# Antibody mutations against a bacterial DUF5615 domain-containing protein

Target, a bacterial DUF5615 domain-containing protein: MRILADENIDAQLVLELRNLGEDVVFIAELNPGIKDQEVFDIASVEKRILLTSDKDFGEIVFRQKKITEGVILLRLSGLSISNKISKLLTLIKDHKPEIPHSFSVVTKNNIRIRRR

Starting Fv, with heavy (HC) and light (LC) chains each numbered sequentially: VH: QVQLVQSGAEVKKPGSSVKVSCKASGYTFTSYNIHWVRQAPGQGLEWMGEILPKFNVTDYNQRFKGRVTITADESTSTAYMELSSLRSEDTAVYYCARWLSRTQNGFAIWGQGTLVTVSS VL: DIVMTQTPLSLSVTPGQPASISCRSSQSPPPDVIYVELHWYLQKPGQSPQLLIYEEDNRASGVPDRFSGSGSGTDFTLKISRVEAEDVGVYYCMQETNLSYTFGQGTKLEIK

All structures and binding effects below were computed, and none was measured in an experiment.

## Candidate 1: LC D32S and Y35E

In CDR-L1, LC D32 made a backbone hydrogen bond with target R114, while LC Y35 lay against target K55 and R75 and hydrogen-bonded to the latter. Compared with the starting design, this variant was predicted to bind far more weakly.

No reliable complex emerged. Losing the aromatic ring may have cost packing, but neither mutation was tested alone. The start remained the current lead.

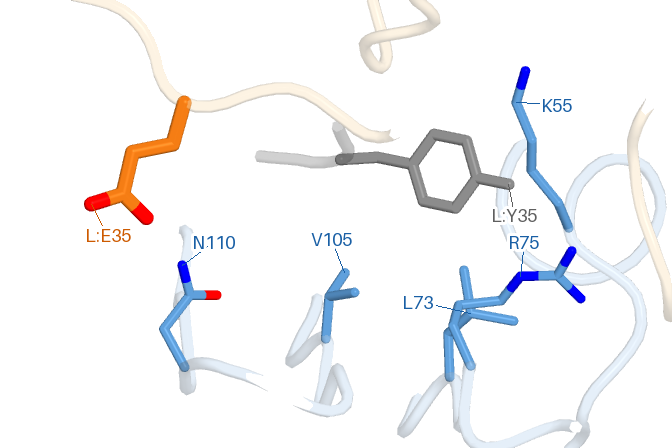
LC Y35E is shown near target K55, R75 and V105, with the old side chain gray, the new one orange and target residues blue. Dashes in these pictures mark polar contacts in a single prediction; the text goes by what most predictions agree on, which may be fewer bonds.

## Candidate 2: HC N33F and LC I34L

HC N33 in CDR-H1 hydrogen-bonded to target D56, and LC I34 in CDR-L1 rested on target F103, V105 and R114. As a result of these mutations, predicted affinity was lost.

LC L34 kept the same partners. HC F33 leaned on target D56 and I60, and HC N105 lost its hydrogen bond to target R75. The added packing may not have repaid the missing polar contacts, and the pair was dropped.

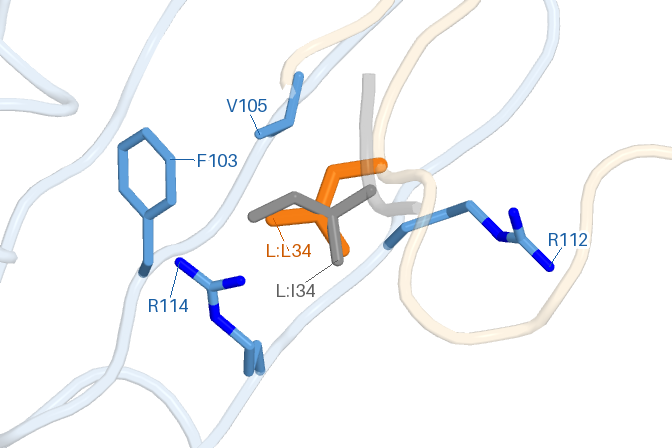
LC I34L is shown with target F103, V105, R112 and R114.

## Candidate 3: LC P31Q and D32P

In CDR-L1, LC P31 grazed target R112, and LC D32 had its backbone hydrogen bond with target R114. The variant was expected to show much weaker binding than the current lead.

It could not be placed confidently on the target. Proline restricts the backbone, so shifting it by one position may have reshaped the loop.

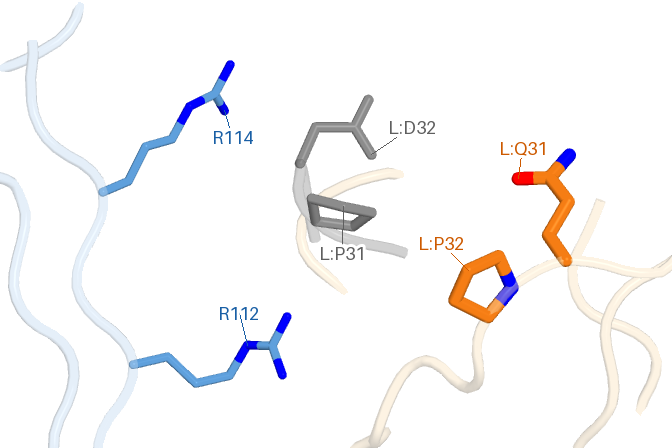
LC P31Q and D32P are shown with target R112 and R114.

## Candidate 4: LC N58D

LC N58 in CDR-L2 only brushed target S77, G78 and K108. Against the current lead, the aspartate variant was modelled as a far weaker binder.

Its pose was uncertain. One possible cause was charge crowding, since LC E55, E56 and D57 already made this loop strongly acidic.

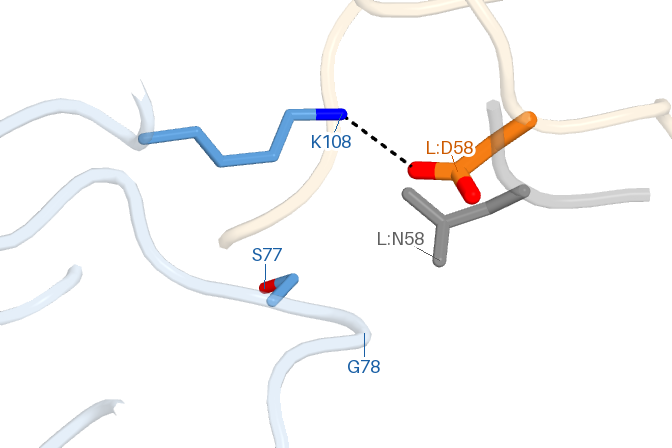
LC N58D is shown with target S77, G78 and K108.

## Candidate 5: LC D32Q

This mutation changed only LC D32, the CDR-L1 residue with a backbone hydrogen bond to target R114. With glutamine there, much of the computed affinity was lost.

No dependable pose resulted. A backbone contact does not explain a side-chain preference, but aspartate may have shaped the loop or complemented nearby target arginines. Either would also fit candidates 1 and 3.

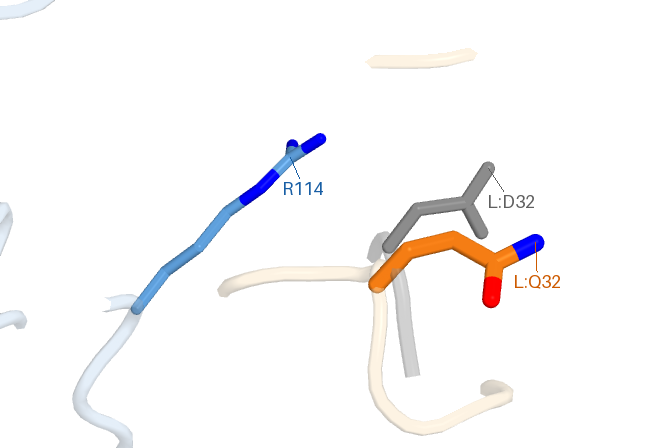
LC D32Q is shown with target R114.

## Candidate 6: HC F55I and LC N58T

HC F55 in CDR-H2 packed against target F40 and I60, while LC N58 in CDR-L2 skimmed target S77, G78 and K108. Binding was expected to be far weaker than that of the current lead.

The new contacts could not be assigned. Isoleucine may have covered the hydrophobic patch less well, although LC position 58 had already proved sensitive alone.

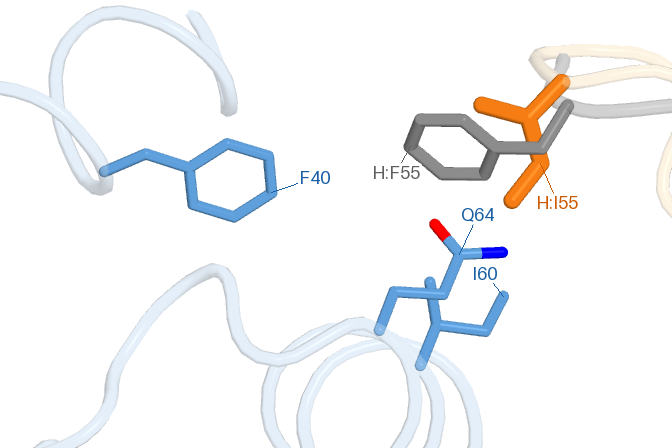
HC F55I is shown with target F40, I60 and Q64.

## Candidate 7: LC N98H

LC N98 in CDR-L3 made only glancing contact with target K55, E59 and R114. Relative to the current lead, the histidine variant was predicted to bind more tightly.

LC H98 packed against target E59 and hydrogen-bonded to target R114. The larger polar ring probably bridged a gap that asparagine left open. This variant became the current lead.

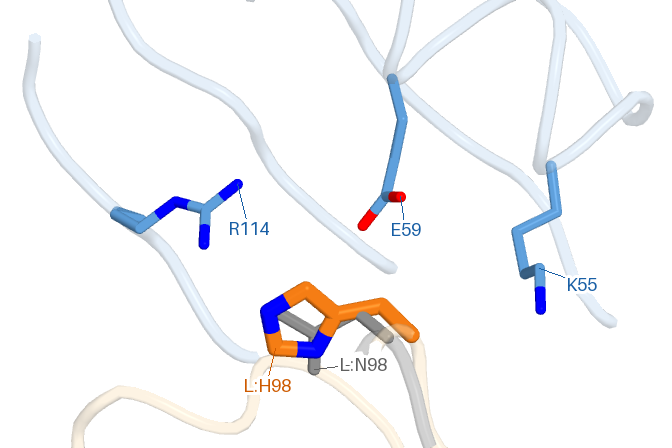
LC N98H is shown with target K55, E59 and R114.

## Candidate 8: LC E37D

LC E37 in CDR-L1 lay against target R75 and formed a salt bridge with it. The change to aspartate brought a large loss of predicted affinity.

No confident placement was found. Aspartate keeps the charge but is one methylene shorter, which suggested that reach mattered here.

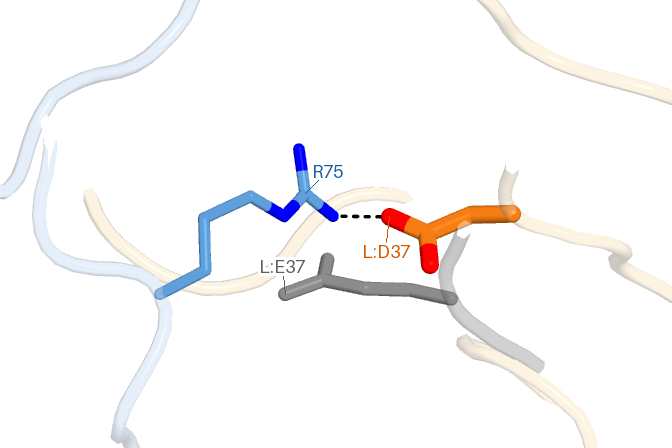
LC E37D is shown with target R75.

## Candidate 9: LC Y35E and E55D

In the current lead, LC Y35 hydrogen-bonded to target K55 and rested against it and target V105. LC E55 in CDR-L2 made a salt bridge with target R75, a hydrogen bond with target S77 and a backbone hydrogen bond with target K108. The variant was expected to bind much more weakly than the current lead.

The complex was too uncertain to interpret. Removing the ring, shortening the acid or both could have been responsible.

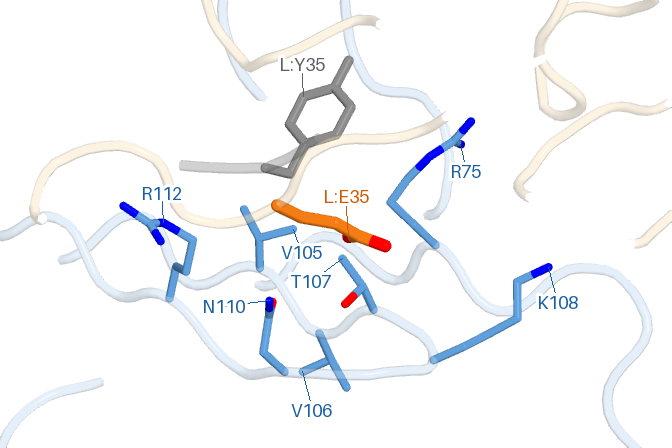
LC Y35E is shown with target R75, V105, T107 and K108.

## Candidate 10: LC D57E

LC D57 in CDR-L2 formed a salt bridge with target K108. Set against the current lead, the glutamate variant was computed to bind far more weakly.

The bridge survived, although LC P30 lost a backbone hydrogen bond with target R112. The longer side chain may have shifted the light chain's fit, but the contacts did not readily explain so large a penalty.

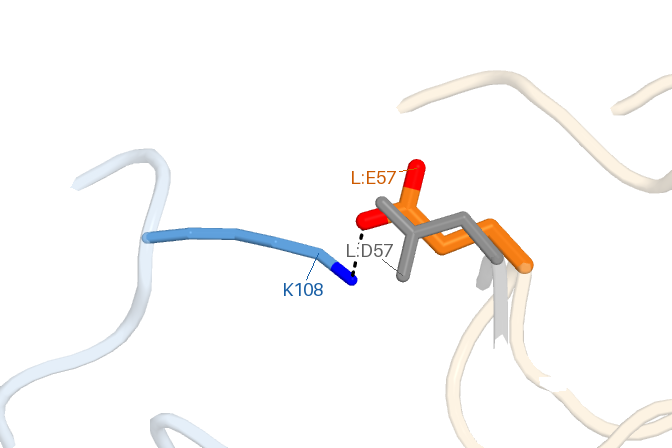
LC D57E is shown with target K108.

## Candidate 11: HC L52N and LC I34L

HC L52 in CDR-H2 touched target I60, and LC I34 sat on the target strand residues F103, V105 and R114. As a result of the two mutations, predicted affinity was gained.

HC N52 still touched target I60, while LC L34 kept the old partners and added target R112. Leucine's different branching may have suited this surface, but it had also appeared in the unsuccessful candidate 2, so the credit belonged to the pair. Both were carried into the new current lead.

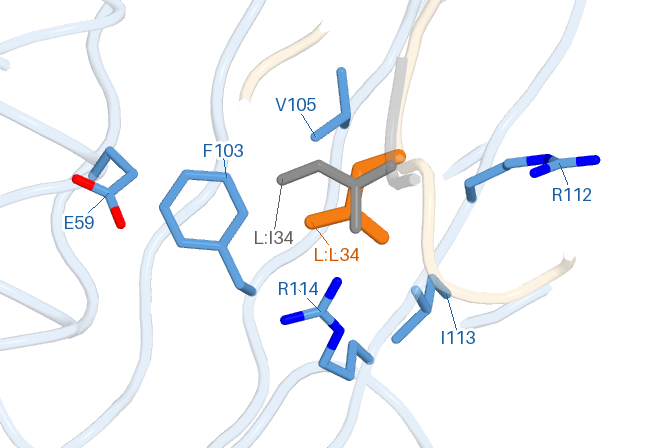
LC I34L is shown with target F103, V105, R112 and R114.

## Candidate 12: LC E96Q and H98N

In CDR-L3, LC E96 formed a salt bridge with target K55, and LC H98 hydrogen-bonded to target R114. The variant, which restored the starting asparagine, was expected to show stronger binding than the current lead.

Both new residues made only marginal contact, and the salt bridge to target D36 passed from HC K54 to HC R102. The Fv may have settled differently, since the local contacts did not explain the gain. This variant became the current lead.

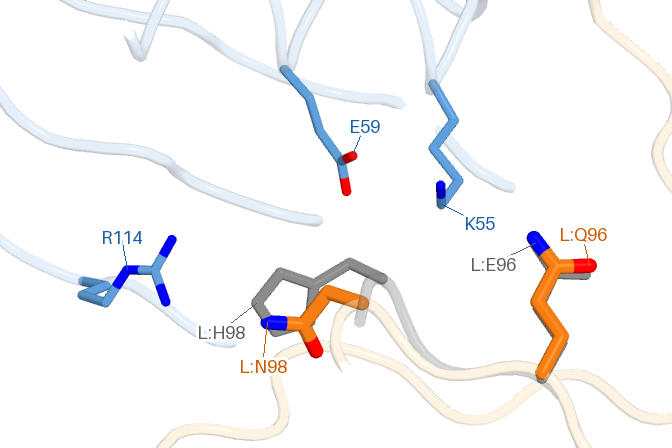
LC E96Q and H98N are shown with target K55, E59 and R114.

## Candidate 13: LC L34R and N98Q

LC L34 covered target F103, V105, R112 and R114, while LC N98 grazed target E59 and R114. Compared with the current lead, the variant was predicted to bind far more weakly.

LC R34 packed only against target R112, and LC Q98 had no stable partner. Among other shifts, LC E56 lost its salt bridge with target K108, and target D36 returned to HC K54. Arginine was probably ill suited to a hydrophobic patch flanked by positive charges, though its effect was not isolated.

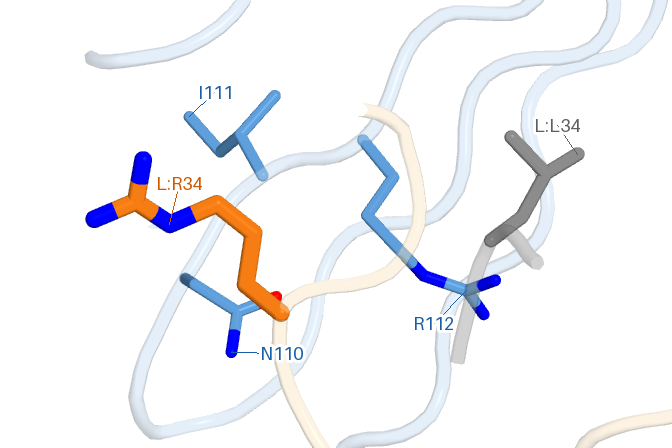
LC L34R is shown with target N110, I111 and R112.

## Candidate 14: HC N105D

HC N105 in CDR-H3 hydrogen-bonded to target R75. With aspartate in its place, modelled affinity fell sharply.

HC D105 did form a salt bridge with target R75. However, LC E37 and E55 already paired with that arginine, so another acid may have cost more in repulsion and lost hydration than it returned.

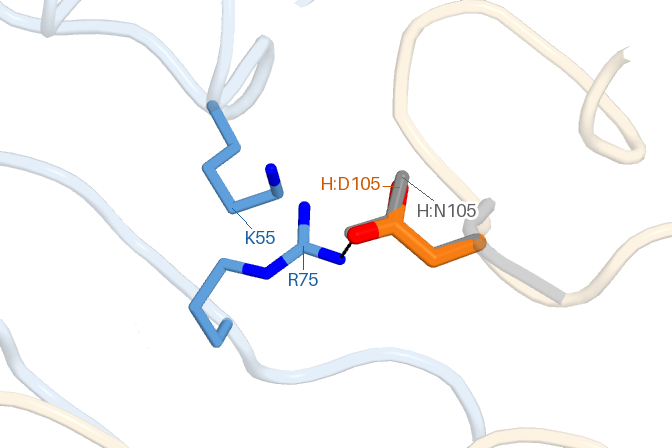
HC N105D is shown with target K55 and R75.

## Candidate 15: LC E55D and N58L

In CDR-L2, LC E55 engaged target R75, S77 and K108, while LC N58 lightly touched target S77, G78 and K108. The variant was expected to show weaker binding than the current lead.

LC D55 kept only the backbone hydrogen bond with target K108. LC L58 settled against target S77 and G78, and HC F55 and LC P31 gained contacts with target F40 and R114, respectively. These additions apparently did not offset the bonds that the shorter acid lost.

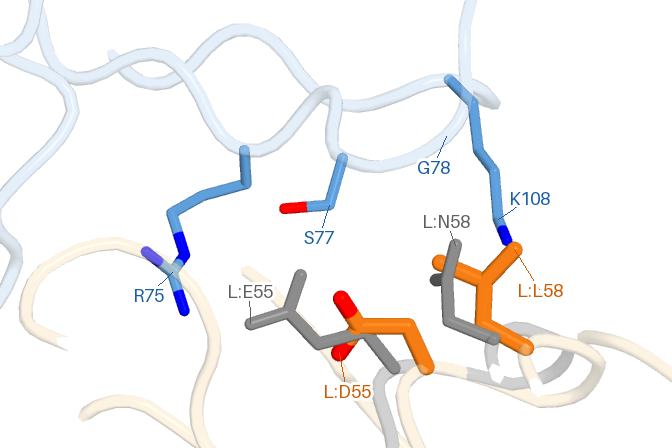
LC E55D and N58L are shown with target R75, S77, G78 and K108.

## Candidate 16: HC N105W and LC Y35F

HC N105 hydrogen-bonded to target R75, and LC Y35 lay against target K55 and V105. Together, the mutations caused a large loss of computed affinity.

No trustworthy pose was obtained. Tryptophan may have been too bulky beside target R75, or the tyrosine hydroxyl may have mattered.

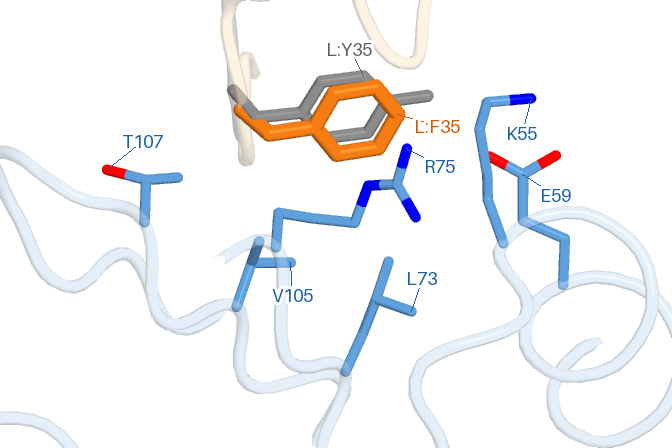
LC Y35F is shown with target K55, L73, R75 and V105.

## Candidate 17: HC V57L and LC E37Y

HC V57 in CDR-H2 rested on target I60, and LC E37 held its salt bridge with target R75. The variant was expected to bind far more weakly than the current lead.

Its binding geometry remained unresolved. Losing the glutamate was a plausible cause, consistent with candidate 8, although the larger leucine could have contributed.

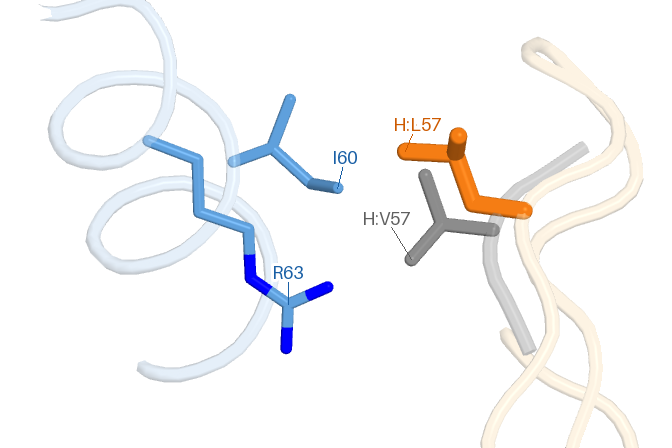
HC V57L is shown with target I60 and R63.

## The final design: HC L52N with LC I34L and E96Q

Candidate 12 was the best overall, with a confidently modelled interface and far stronger predicted binding than the start.

Final sequence: VH: QVQLVQSGAEVKKPGSSVKVSCKASGYTFTSYNIHWVRQAPGQGLEWMGEINPKFNVTDYNQRFKGRVTITADESTSTAYMELSSLRSEDTAVYYCARWLSRTQNGFAIWGQGTLVTVSS VL: DIVMTQTPLSLSVTPGQPASISCRSSQSPPPDVLYVELHWYLQKPGQSPQLLIYEEDNRASGVPDRFSGSGSGTDFTLKISRVEAEDVGVYYCMQQTNLSYTFGQGTKLEIK

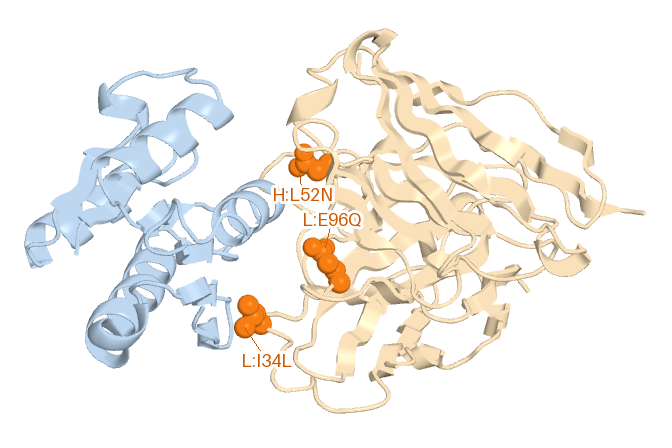
The final complex is shown with the target pale blue, the binder pale orange and side chains that differ from the start as orange spheres.

## What the predictions favored

Around target R75, the predictions favored long acids at LC E37 and E55 and a neutral amide at HC N105. LC E56 and D57 paired with target K108, with the shorter acid preferred at LC position 57. The target's strand surface suited an aliphatic residue at LC position 34, with tyrosine beside it at LC position 35.

In the final model, HC N52, F55 and V57 surrounded target I60, HC R102 bridged target D36 and D54, and HC T103 lay against target N8 and S53. HC D59 paired with target R63, and LC Y101 hydrogen-bonded to target K55. Of these binder positions, only the three around target I60 were varied, and never alone.

The predictions argued against replacing LC D32, shortening the glutamates facing target R75, adding acids at HC position 105 or LC position 58, and probably placing a positive charge at LC position 34. Although this site was rich in basic residues, the predictions favored acids of suitable length and placement over additional negative charge.